# Nanobody mutations against a Bacillus DUF2642 protein

The target is a DUF2642 domain-containing protein from Bacillus.

Target sequence: MGNFEGRRRLDGLREGDRINVFSGGDQIDGTGVFIRVEDGFLIWVDAAANINVTSLDVISVRRVV

Starting nanobody, the first template: QVQLQESGGGLVQAGGSLRLSCAASGSTSSIIYIGWYRQAPGKEREFVAAILSGGVLTYRDSVKGRFTISRDNAKNTVYLQMNSLKPEDTAVYYCAALTYLRGRFSMYWGQGTQVTVSS

This is the structural model for those sequences.
């Protein structure tokens, strides 16, 4: 079954939050900036300023305080 | 379409200050994120600071307290005030803007401005 997030943000995340994104326990693409959630995809700008559209089905997202 | 023009780079001694400017033109109302990245020779490009359309500011930890990002909407210009500069801040600084328009995200870059901090 797919990701049910249809909202523009994850619970507890706000546009501009610094985030770490993990796949299989490994952080991918460095610490980035959260933009929104769109149709089960995380939209974020990674440490190298690439636009990322990443499926929430296979990742974990953690806000950096 | 957005065009970005950086200025304000130069040579400065450690402990000094510089103010970078990024003038935006074109479809500037579609910008939802604008900020600064830097790249030193032999290193990957890294995030420095950004301002989002809602006014939220975000910084790389190593520059917090030393760098301040700000915006002058009348001039469509974003500034990076860099204080207490260190040799490790030496890099080409790039302005980057993320737009959202008609369901599409696009990233635009300036040409870069060199910042050199001598010890």
């Amino acid at each position: 079954m797919g990701n049910f997030e249809g909202r523009r943000r994850l619970d507890g995340l706000r546009e501009g939050d610094r985030i770490n994104v993990f796949s299989g326990g490994d952080q991918i693409d460095g610490t980035g900036v959260f933009i929104r959630v769109e149709d089960g995809f995380l939209i974020w700008v990674d440490a190298a300023a690439n636009i990322n559209v990443t499926s929430l089905d296979v990742i974990s997202v953690r806000r950096v305080v | 379409q957005v065009q970005l023009q950086e200025s304000g780079g130069g040579l400065v001694q450690a402990g000094g200050s510089l103010r970078l400017s990024c003038a935006a033109s074109g479809s500037t109302s579609s910008i939802i994120y604008i900020g600064w990245y830097r790249q030193a020779p032999g290193k990957e490009r890294e995030f420095v600071a950004a301002i989002l359309s809602g006014g939220v500011l975000t910084y790389r930890d190593s520059v917090k307290g030393r760098f301040t990002i700000s915006r002058d909407n009348a001039k469509n210009t974003v500034y990076l005030q860099m204080n207490s500069l260190k040799p490790e801040d030496t890099a080409v600084y790039y302005c980057a803007a993320l737009t959202y328009l008609r369901g599409r995200f696009s990233m635009y870059w300036g040409q870069g401005t060199q910042v050199t901090v001598s010890s």

Every structure and binding effect described here is predicted by computation, not measured.

## CDR3 and the surrounding loops

What does F105V do in the binder's CDR3? It scores below the template. F105 lies against the target's I43 and I51, and valine probably lacks the reach to cover them, though the variant cannot be placed reliably enough to tell.

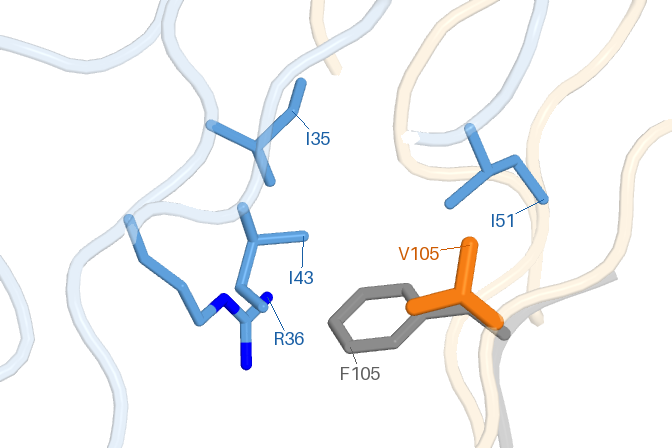
F105V overlaid on the template's pose, with the old side chain gray, the new one orange, and target residues I35, R36, I43 and I51 blue. These views use one predicted model apiece and draw its polar contacts as dashes; the discussion ignores those that don't recur across predictions.

How does T58E+M107W fare, changing CDR2 and CDR3 together? Predicted affinity is lower. In the template, T58 meets target V33 and M107 meets target V45. A charge or a bulky ring may fit poorly beside these valines, but the new pose is uncertain and neither mutation can be singled out.

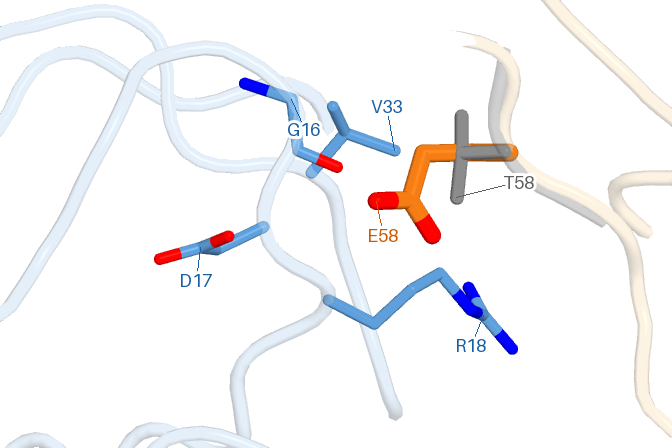
T58E overlaid on the template's pose, near target G16, D17, R18 and V33.

Does S106T, one added methyl group in CDR3, matter? Its predicted effect is negative. S106 has no consistent contact with the target and the variant has no dependable pose, so contacts do not explain this result.

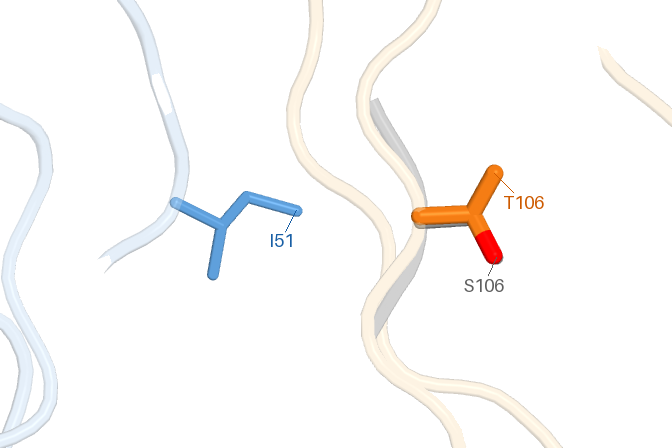
S106T superimposed on the template, with target I51.

What about Y33F+M107I, in CDR1 and CDR3? The pair comes out behind in the prediction. The binder's Y33 rests on target V33 and I35, and its M107 on target V45. Losing a hydroxyl or trading a flexible chain for a branched one could disturb that fit; the model is too uncertain to say which.

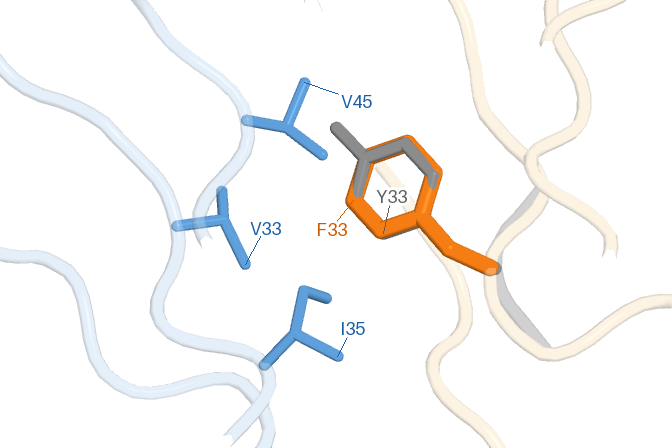
Y33F overlaid on the template's pose, beside target V33, I35 and V45.

What happens when I32K puts a charge in CDR1? It is predicted to destabilize the complex. I32 only grazes target I35 and R36. Lysine might be repelled by that arginine, although its position is unresolved.

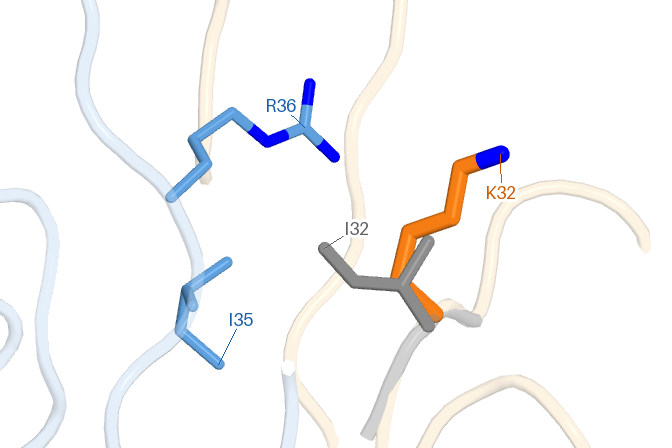
I32K superimposed on the template, near target I35 and R36.

And I32K+L98S, which also changes CDR3? This step scores below the template, with no clear binding mode. L98 nestles against target I35 and I51, a hydrophobic surface that a small polar serine would probably cover poorly. Since I32K is unfavorable alone, the share due to L98S is unknown.

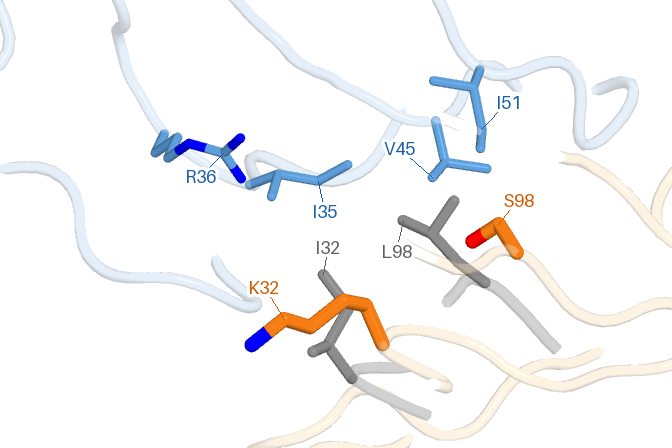
I32K+L98S, with target I35, R36, V45 and I51.

Suppose T58W+F105L adds a ring to CDR2 and removes one from CDR3? Predicted affinity is lower, and the pose is unsettled. Tryptophan may crowd the spot where T58 meets target V33, while leucine may cover target I43 and I51 less fully than F105. Either could account for the outcome.

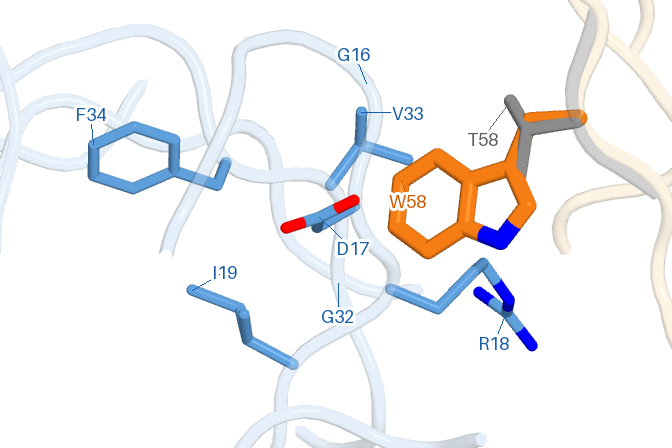
T58W overlaid on the template's pose, among target residues including G16, R18 and V33.

What does M107Y do by itself in CDR3? It comes out behind in the prediction, without a trustworthy structure. Methionine may adapt to target V45 better than a rigid ring can. The paired steps with tryptophan and isoleucine here are also consistent with a preference for a slim, flexible chain.

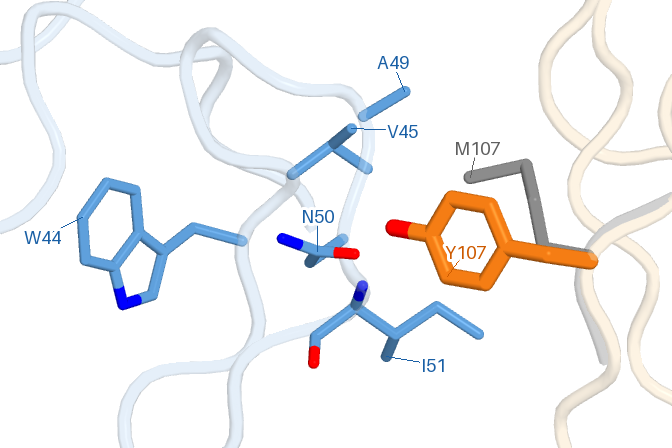
M107Y superimposed on the template, with target W44, V45, A49, N50 and I51.

How about F105Y, which adds a hydroxyl in CDR3? It scores far above the template and takes its place. The ring keeps its contacts with target I43 and I51, and Y105 now forms hydrogen bonds to target R36 and E38. Tyrosine seems to suit this border between hydrophobic and charged surface, offering a polar tip that phenylalanine, valine and leucine all lack.

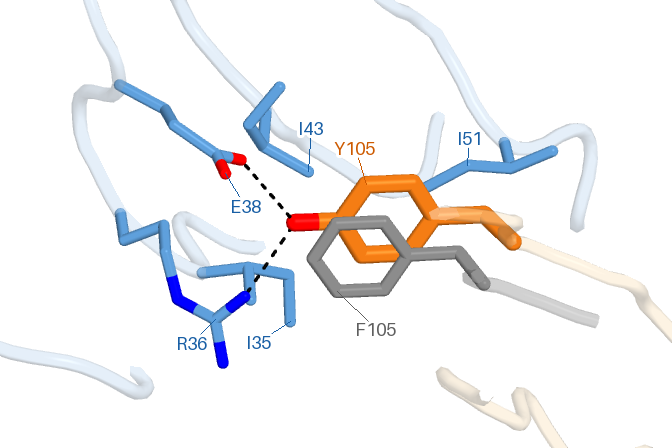
F105Y, with target I35, R36, E38, I43 and I51.

What follows from Y33W+Y100D, in CDR1 and CDR3? The predicted effect is strongly negative, and the binder can no longer be placed with confidence. In the current template, Y33 sits against target V33 and V45, while Y100 brushes target R36 and E38. Tryptophan may be too large for the first site, and aspartate may be repelled by E38 at the second, but this step cannot separate the two.

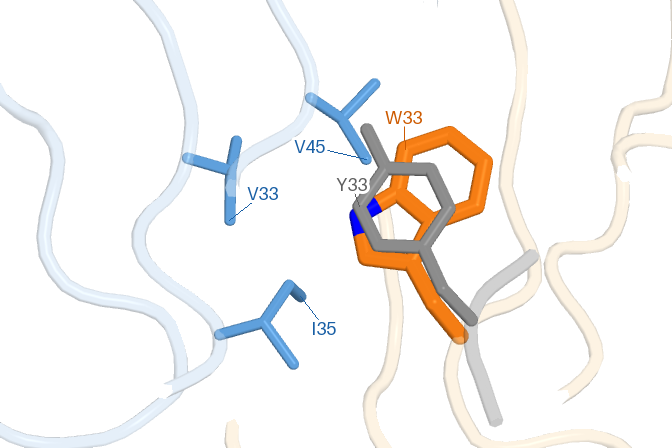
Y33W, beside target V33, I35 and V45.

## The target's E15 edge and hydrophobic face

What does G54S do in CDR2? Predicted affinity is higher, and S54 joins Y105 in the template. Glycine makes only glancing contact with E15, in a target loop, whereas serine forms a hydrogen bond to it. A small donor beside an acidic residue is the likely source of the gain.

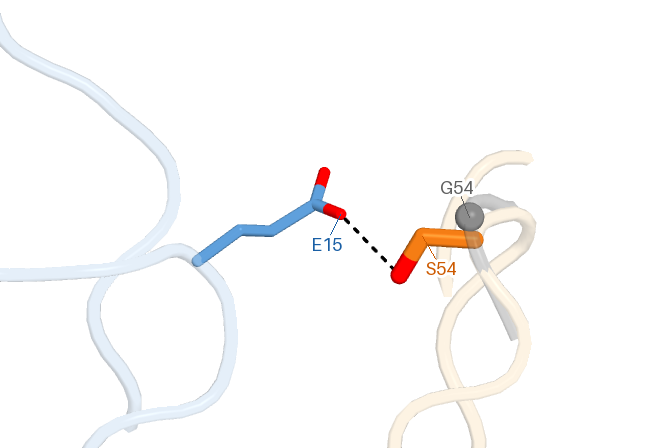
G54S, next to target E15.

How does the CDR1 pair T28I+Y33F compare? It scores far below the template. Binder position 28 has no lasting target contact before or after. At position 33, phenylalanine keeps the contact with target V33 but loses V45, and elsewhere the hydrogen bond from Y105 to target E38 disappears. Both steps containing Y33F score lower, which suggests that the hydroxyl matters, though neither tests it alone.

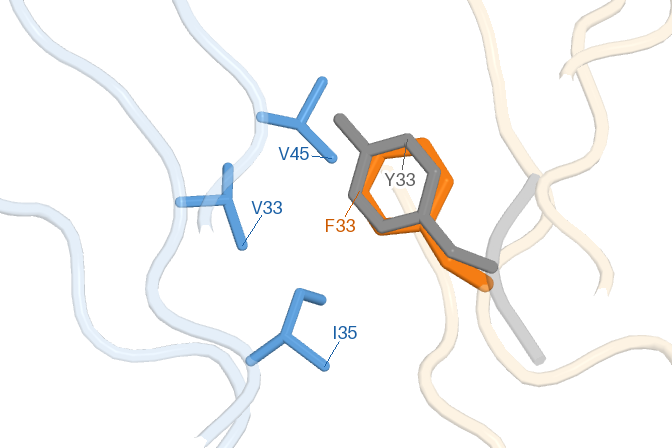
Y33F, with target V33, I35 and V45.

What about L52K, a positive charge in CDR2? It is predicted to destabilize the complex greatly. L52 lies along target E15 and G16, so one might expect lysine to pair with the glutamate, yet no reliable pose emerges. The site probably depends more on nonpolar packing than on charge attraction.

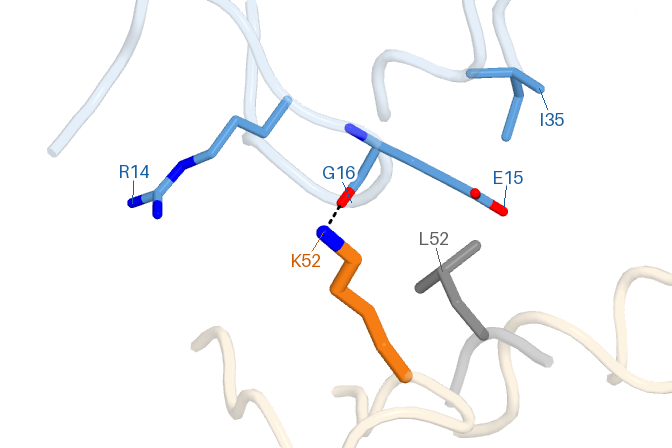
L52K, near target R14, E15, G16 and I35.

And V56K, farther along the same loop? The predicted effect is negative. V56 only skims target E15 and G16, while lysine gains a hydrogen bond to the E15 backbone and a salt bridge with target D17. These added contacts do not explain the loss. Possibly they fail to repay the cost of taking water away from a flexible, charged side chain and holding it still.

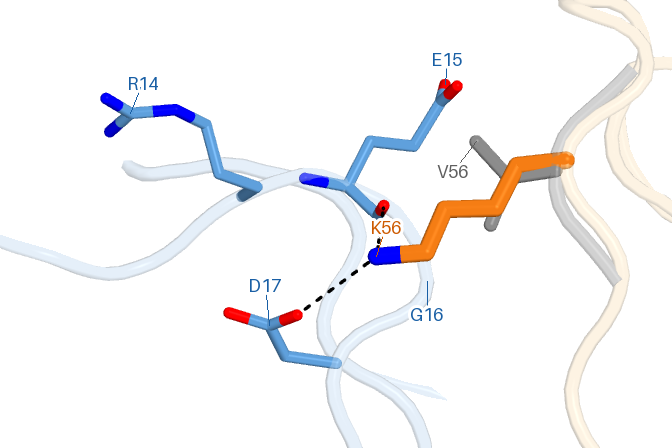
V56K, with target R14, E15, G16 and D17.

What happens when L98W enlarges a CDR3 side chain? Predicted affinity is much lower. Leucine touches target I35 and I51; tryptophan keeps I51, gives up I35, and reaches V45, N50 and, through a hydrogen bond, the backbone of A49. Meanwhile the binder's M107 loses target V45, and Y105 loses its bond to target E38. The large ring appears to make its contacts at its neighbors' expense.

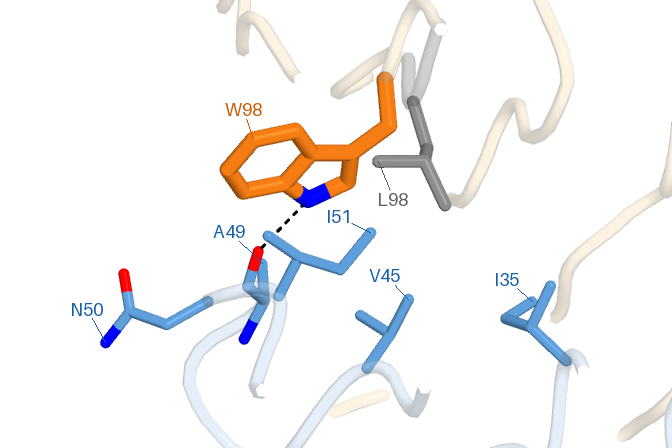
L98W, among target I35, V45, A49, N50 and I51.

Back in CDR2, how does S54D fare? It comes out behind in the prediction. Serine's hydrogen bond to target E15 gives way to two negative charges close together. Repulsion is the likely cause, and it fits the advantage of a neutral donor over glycine here.

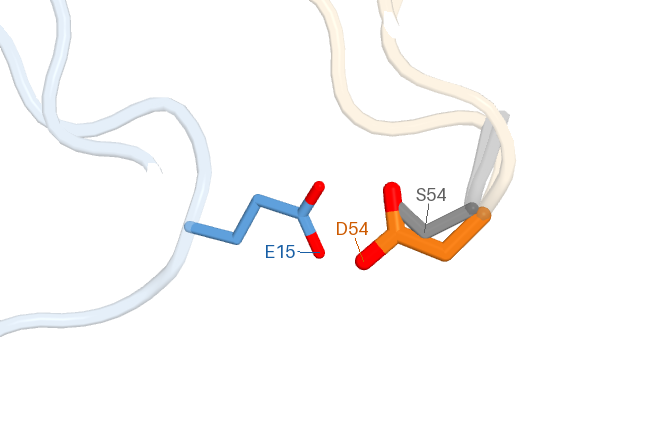
S54D, beside target E15.

What does L52F+Y100H do across CDR2 and CDR3? The pair is predicted to stabilize the complex and becomes the template. F52 keeps leucine's contacts with target E15 and G16 and extends to V33 and I35. H100 has no persistent contact, where Y100 lightly touched target R36 and E38. Wider hydrophobic coverage by F52 is a plausible reason, but neither mutation is tested alone.

The surroundings shift too. The binder's Y33 trades target V33 for I35, and T58 trades V33 for target R18. The binder's R60 comes close to the like-charged R18, and Y105 loses its hydrogen bond to target E38. Losing that bond therefore does not always mean a lower predicted affinity.

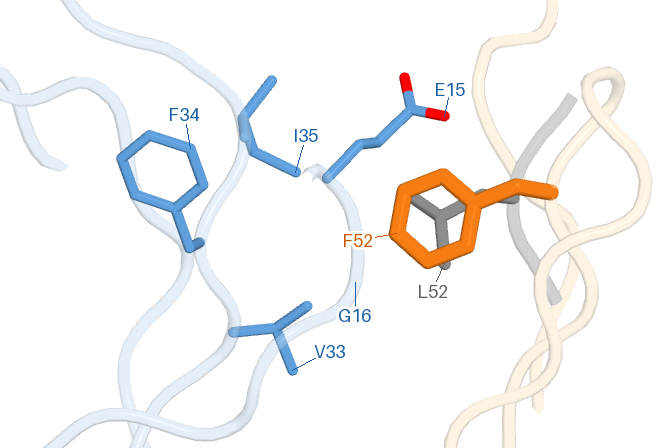
L52F, with target E15, G16, V33, F34 and I35.

## The whole interface

The best design carries L52F+G54S+Y100H+F105Y. Its predicted affinity is far higher than that of the starting nanobody, and its interface is modelled with confidence.

Its sequence: QVQLQESGGGLVQAGGSLRLSCAASGSTSSIIYIGWYRQAPGKEREFVAAIFSSGVLTYRDSVKGRFTISRDNAKNTVYLQMNSLKPEDTAVYYCAALTHLRGRYSMYWGQGTQVTVSS

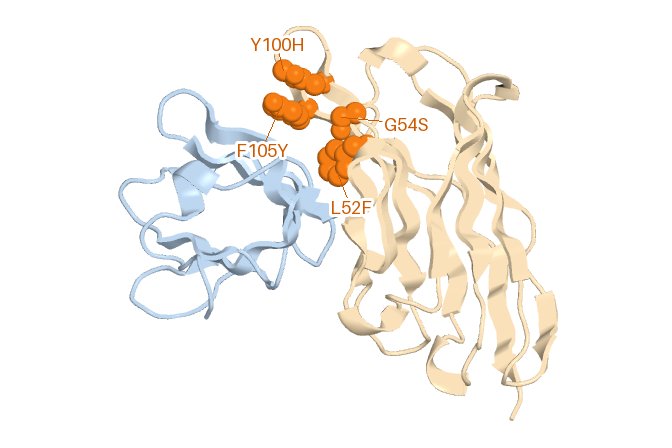
The final complex, with the target pale blue, the binder pale orange and the side chains that differ from the start as orange spheres.

What, then, does this target want from a binder? The predictions favor close coverage of its hydrophobic strand residues V33, I35, I43, V45 and I51. The binder supplies this with aromatic rings at 33, 52 and 105, a medium-sized leucine at 98 and a flexible methionine at 107. From the framework, Y37 and W109 meet target A49, and F47 meets target R18 and V33.

Hydroxyl groups are favored at particular spots. S54 bonds to target E15, and T58 to the backbone of target G16. Tyrosine is preferred at 105, although its hydrogen bonds are absent from the final model, and probably at 33 as well.

The predictions disfavor valine at 105, large rings at 98 or 107, an acid at 54, lysine at 32, 52 or 56, and, for no evident reason, threonine at 106. On the whole they favor side chains that extend a contact while keeping the hydrophobic face covered, and extra contacts alone are no guarantee of higher predicted affinity.